The starting design was a 93-residue minibinder against a bacterial mycoredoxin.

Target: MIKMYTTSWCPDCVAAKTALKKKGLEFEEIDIEQTEGAAEYVMSVNGGRRSVPTLVYQGDAVSLSNFSRAKLDAYLEKHGLQGA

Starting design: QSFIDVAERAVKRMKSKRAKLRILLRFAIRIWNYYDEDGVGIELSEKEEESYLSVDGVRRFIRNLIKRAEKRGNKEAARHLTRLLRIHNRAFQ

The two are predicted to dock like this:
């Protein structure tokens, strides 16, 4: 299950969620403003920055801040998570 | 949640005029980049962002993207950017 760390007002987060849904990929959304410890985790995997959206799959965390489909596609290809 | 629903929430959450302008500019860019499937997209440095941060600057930026979307026949981009322009106009009228 892909985890996506977000905020409710983040433009890159909307783009990432919409792109995953269009590909038919499921994900768990974690709002870092509403989940205790989530912001700290995101900072720990992003060099101290609260960078959202951050995707995590099988322990591999990546920031898709400044979203592009190319960044998402590269991550999905790395993990064999391309949609049908 | 659509780009527009989130943009309305984001603008209300921002405490200053400058923060509202910045988030609206960023939403315009993300909407354009998402729906402009054949393009390389727009990416602005922080310095470039600062050059657009006025009520008229952001308004013109959004209007120009609407015109580009219409010229390309991109109805989804044009629709979303038109709704974003309405949010901008309400916030600064």
């Amino acid at each position: 299950m892909i985890k996506m760390y977000t905020t409710s007002w983040c433009p890159d987060c909307v783009a990432a969620k919409t792109a995953l849904k269009k590909k038919g990929l499921e994900f768990e959304e974690i709002d870092i403003e509403q989940t205790e410890g989530a912001a700290e985790y995101v900072m720990s995997v992003n060099g101290g920055r609260r960078s959202v959206p951050t995707l995590v799959y099988q322990g591999d965390a990546v920031s898709l801040s400044n979203f592009s489909r190319a960044k998402l596609d590269a991550y999905l290809e790395k993990h064999g998570l391309q949609g049908a | 949640q659509s780009f527009i629903d989130v943009a309305e929430r984001a603008v209300k959450r921002m405490k200053s005029k400058r923060a509202k302008l910045r988030i609206l500019l960023r939403f315009a860019i993300r909407i354009w980049n998402y729906y402009d499937e054949d393009g390389v997209g727009i990416e602005l440095s922080e310095k470039e962002e600062e050059s657009y941060l006025s009520v008229d600057g952001v308004r013109r930026f959004i209007r120009n993207l609407i015109k580009r979307a219409e010229k390309r026949g991109n109805k989804e981009a044009a629709r979303h950017l038109t709704r974003l322009l309405r949010i901008h106009n309400r916030a600064f009228q």

The binder's first helix laid F3, V6, A10 and R13 against a patch formed by target W9, V14 and A15. From its second helix, I23, F27 and R30 surrounded target P11, while Y34 rested on target T18. In the following loop, binder E37 and E43 reached target K22 and N66, respectively. All structures and effects on binding described here came from a computer model's predictions, not from measurements.

## Variant 1: H80N

Binder H80, in the fifth helix, had no consistent contact with the target. Replacing it with asparagine was predicted to be tolerated. N80 made no lasting contact either, which probably explains the indifference. The starting design remained the running best.

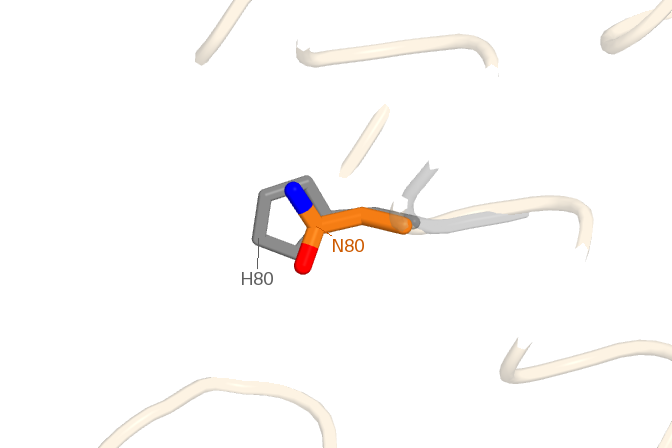
H80N, with no target residue near enough to draw; close-ups show the old side chain in gray, the new one in orange and target residues in blue. In every panel, a dashed line is a polar contact in that particular model; the text follows the consensus of the predictions, so the two can differ.

## Variant 2: F3I

Binder F3 lay against target V14 and A15. Isoleucine here brought a large predicted loss and was discarded. The model could no longer place the binder reliably, suggesting that this small hydrophobic patch needed the reach or flat face of a ring.

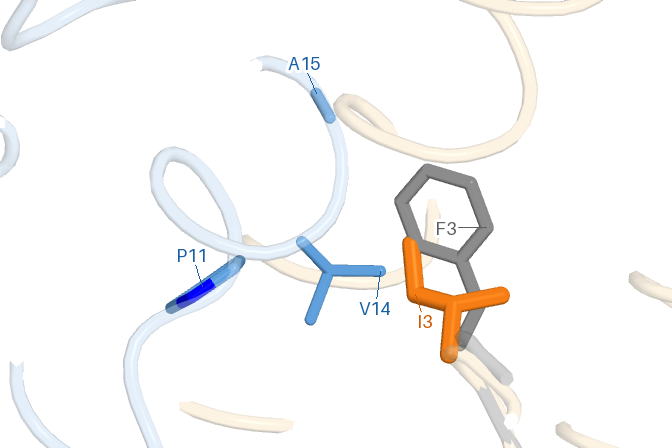
F3I laid onto the earlier pose, with target P11, V14 and A15.

## Variant 3: S2N

Binder S2, near the chain's start, only grazed target V14. With asparagine, the modelled interaction was essentially unchanged. N2 made the same glancing contact, and the mutation was not kept.

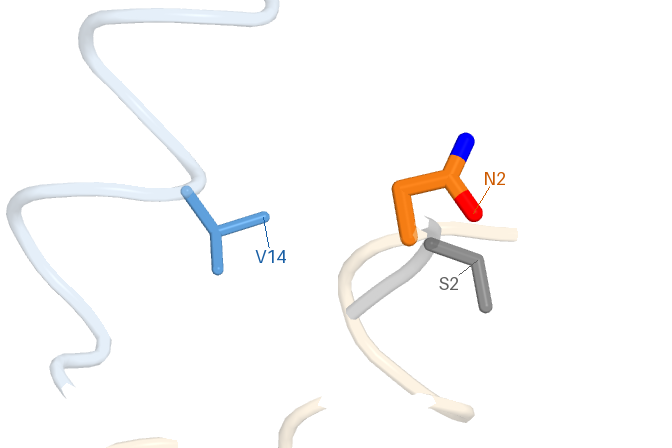
S2N beside target V14.

## Variant 4: R30H/H80N

Binder R30 touched target P11, formed a salt bridge with target D12 and hydrogen-bonded to target N66; H80 lay off the interface. Together, the mutations gave a predicted gain and became the running best.

H30 kept P11, hydrogen-bonded to D12 and reached target A15 and F67. Binder R26 also met target P11, although binder E43 lost its hydrogen bond to N66. Since H80N alone had been neutral, R30H was the likelier cause, perhaps because a shorter side chain let the helix settle better.

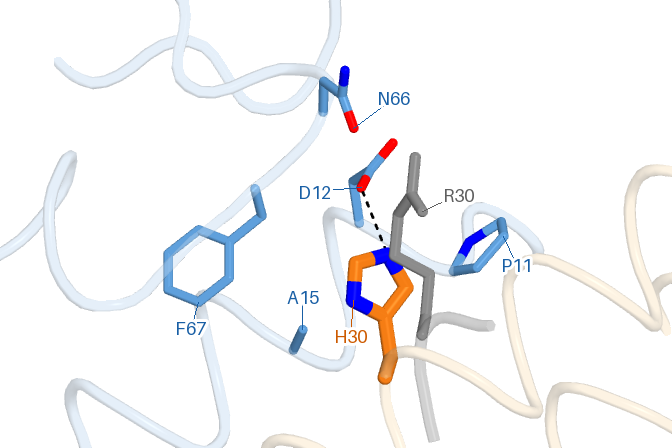
R30H among target P11, D12, A15, N66 and F67.

## Variant 5: R26K

Binder R26, in the second helix, now rested on target P11. With lysine, the modelled interaction got stronger, and the mutation was carried forward. K26 kept that contact and added a salt bridge with target D12, while binder H30 stopped packing against D12. Lysine may have placed its charge better for the aspartate.

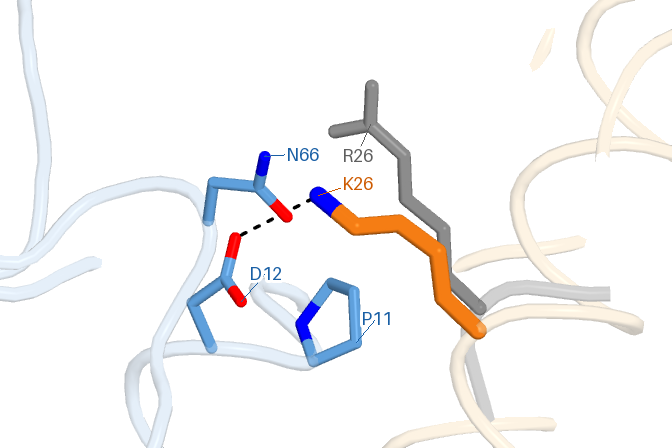
R26K with target P11, D12 and N66.

## Variant 6: S2N

In the running best, binder S2 had no persistent target contact. Asparagine again made no real difference to the prediction and was left out. It merely brushed target V14.

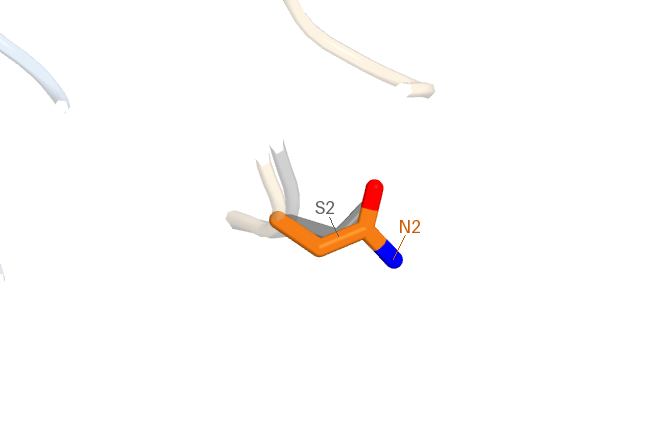
S2N, with no target residue near enough to draw.

## Variant 7: Q1E/V6E

Binder Q1 skimmed target V14, while V6 sat against target W9 and V14. The two glutamates were predicted to be severely damaging and were dropped. No dependable pose emerged. Burying a charge against those hydrophobic residues would be costly, but this variant could not separate the two mutations.

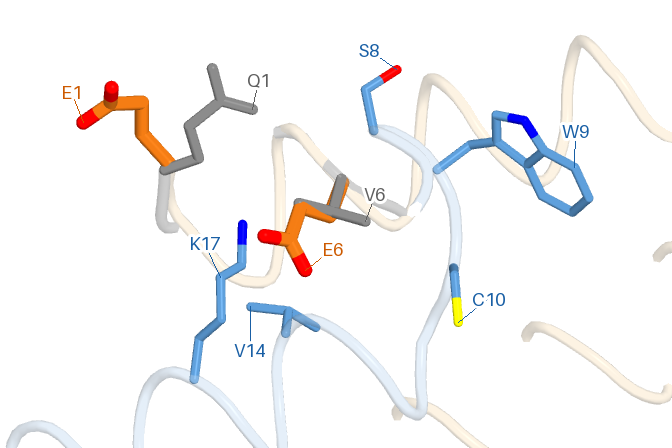
Q1E/V6E laid onto the earlier pose, with target S8, W9, C10, V14 and K17.

## Variant 8: Q1Y

Binder Q1, with its faint contact to target V14, was changed to tyrosine. A predicted loss followed, so glutamine stayed. Y1 brushed target V14, K17, T18, K21 and E29 without packing firmly. The ring may have found no snug place on this largely polar surface.

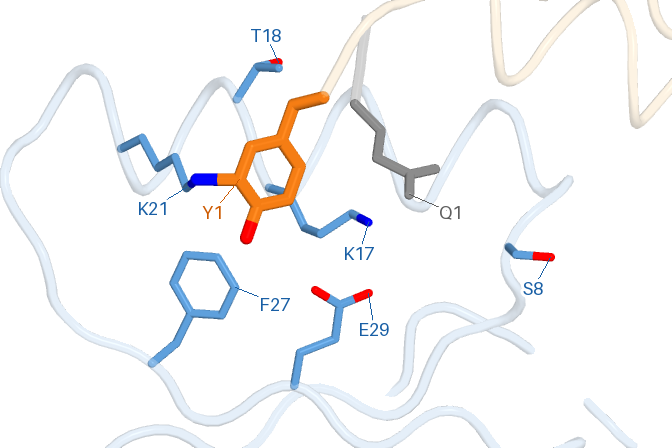
Q1Y near target K17, T18, K21 and E29.

## Variant 9: Y34F

Binder Y34, late in the second helix, leaned on target T18 and K22. Removing its hydroxyl was predicted to be advantageous, and F34 joined the running best. The ring touched the same two residues, so the contacts did not explain the gain.

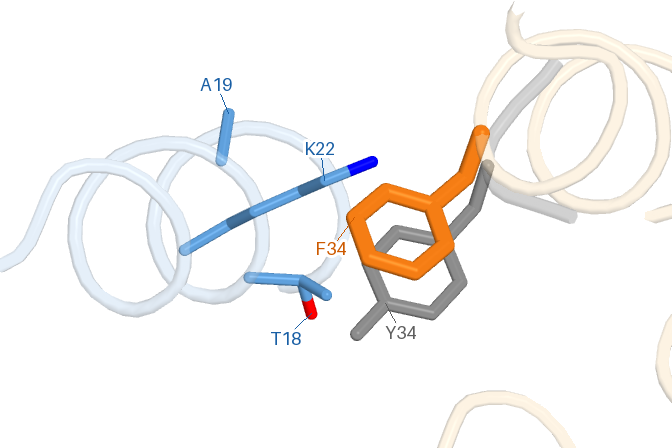
Y34F with target T18, A19 and K22.

## Variant 10: R9I

Binder R9, in the first helix, hydrogen-bonded to the backbone of target S8. Isoleucine left the modelled interaction about as strong and was not adopted. I9 lay against target W9 instead, so hydrophobic packing may have offset the lost bond.

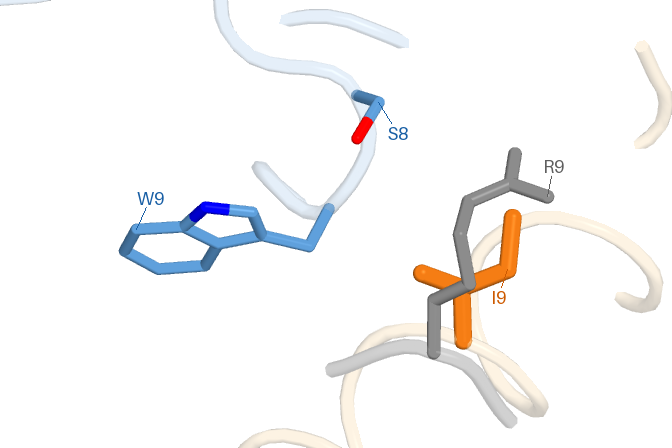
R9I beside target S8 and W9.

## Variant 11: I23G

Binder I23 nestled against target W9 and P11. Removing its side chain was predicted to be tolerated, leaving the running best unchanged. G23 hardly reached P11, but binder M14 now met that proline and binder F27 reached target V14, possibly compensating.

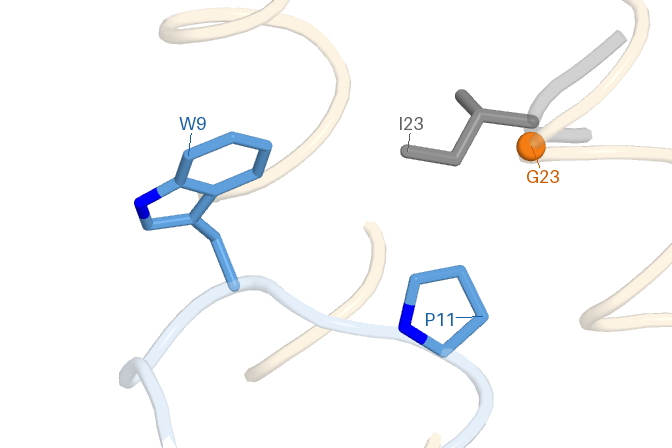
I23G with target W9 and P11.

## Variant 12: H30A

Binder H30 contacted target P11, A15 and F67 and hydrogen-bonded to target D12. Alanine produced a predicted gain and was carried forward.

A30 touched only P11. However, binder N33 gained a hydrogen bond to the backbone of target F67, and binder F34 spread onto target A15 and A19. Some contacts disappeared, including the salt bridge from binder E37 to target K22. Arginine, histidine and alanine had done progressively better here, suggesting that less bulk let neighboring residues seat more closely.

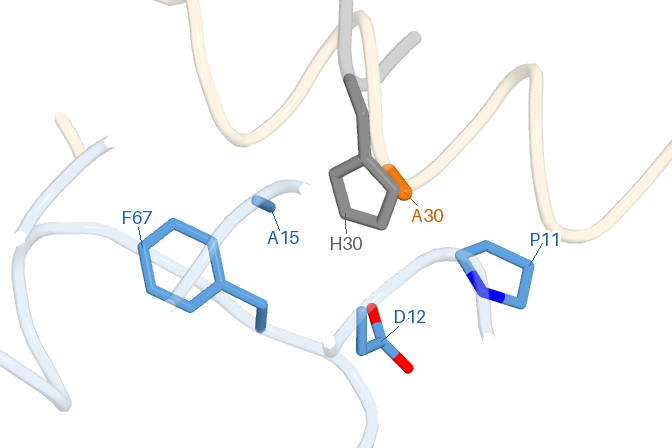
H30A among target P11, D12, A15 and F67.

## Variant 13: F34Y

Binder F34 now covered target A15, T18 and A19, and its backbone hydrogen-bonded to target R69. Restoring tyrosine was predicted to be neutral, and phenylalanine stayed. Y34 kept all those contacts, so the earlier preference for phenylalanine apparently depended on the surroundings before H30A.

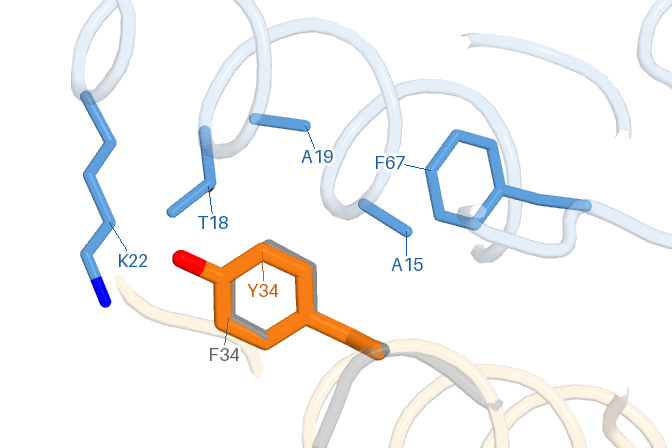
F34Y with target A15, T18, A19, K22 and F67.

## Variant 14: Q1E

Binder Q1 by now hydrogen-bonded to target K17. Glutamate caused no appreciable predicted change and was not kept. E1 lost that bond and only grazed target V14. Although the background had changed, this pointed to V6E as the likelier source of the loss in variant 7.

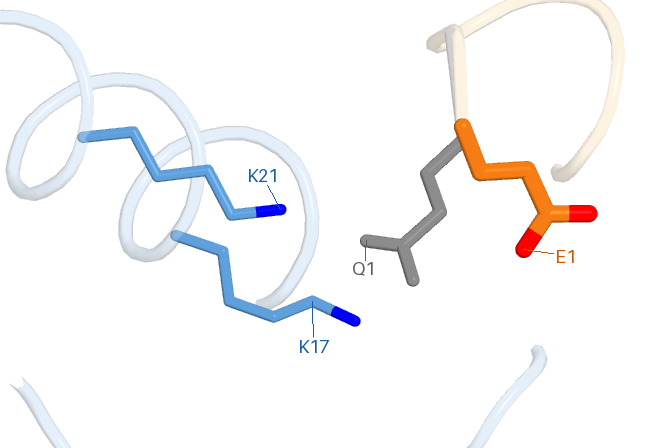
Q1E near target K17 and K21.

## Variant 15: F27W

Binder F27 sat against target P11. With tryptophan, the modelled interaction got weaker, and the mutation was set aside. W27 additionally reached target V14, but binder I23 lost touch with target W9. The larger ring may have crowded the fit around the proline.

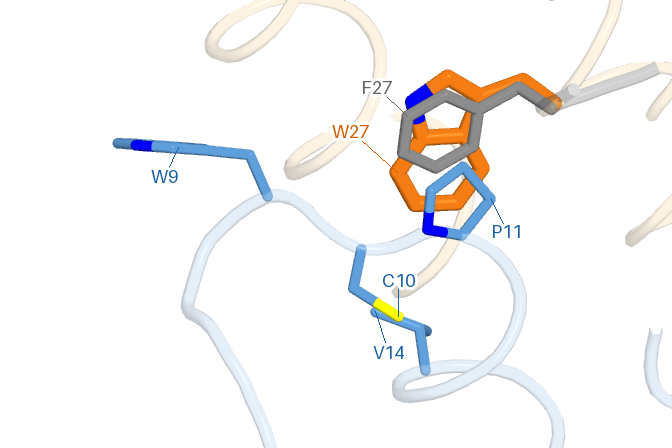
F27W with target W9, C10, P11 and V14.

## Variant 16: N33Q

Binder N33 hydrogen-bonded to the backbone of target F67. Lengthening it to glutamine led to a large predicted loss, so asparagine stayed. Q33 kept the bond, but the following loop lost contacts: binder G39 with target A70, and binder I42 and E43 with target N66. The extra methylene plausibly held that loop away from the target.

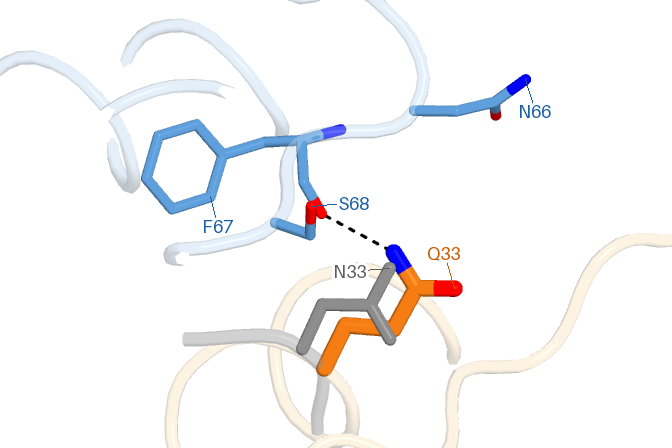
N33Q with target N66, F67 and S68.

## The final design

The overall best was variant 12, carrying R26K/R30A/Y34F/H80N relative to the start. Its predicted binding was far stronger, and its interface was modelled with confidence.

Final design: QSFIDVAERAVKRMKSKRAKLRILLKFAIAIWNFYDEDGVGIELSEKEEESYLSVDGVRRFIRNLIKRAEKRGNKEAARNLTRLLRIHNRAFQ

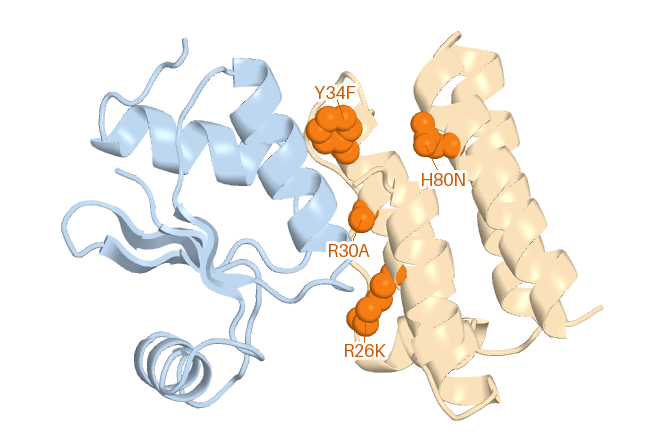
The final complex, with the target pale blue, the binder pale orange and side chains that differ from the start as orange spheres.

## What this target wants

The predictions favored hydrophobic cover for target W9, P11, V14 and A15, supplied by binder F3, V6 and F27, with aromatic binder residue 34 over target A15, T18 and A19. They preferred a small side chain at binder position 30 and asparagine at 33, where the following loop could hydrogen-bond through its backbone to target N66, R69 and A70. Lysine beat arginine at binder position 26, although its salt bridge was not among the final design's main contacts. Binder positions 2, 9, 23 and 80 tolerated the substitutions tried.

The predictions disfavored isoleucine at binder position 3, probably a negative charge at 6, and extra bulk at 1, 27 and 33. Around target P11, a close fit appeared to matter more than how many residues one side chain could reach.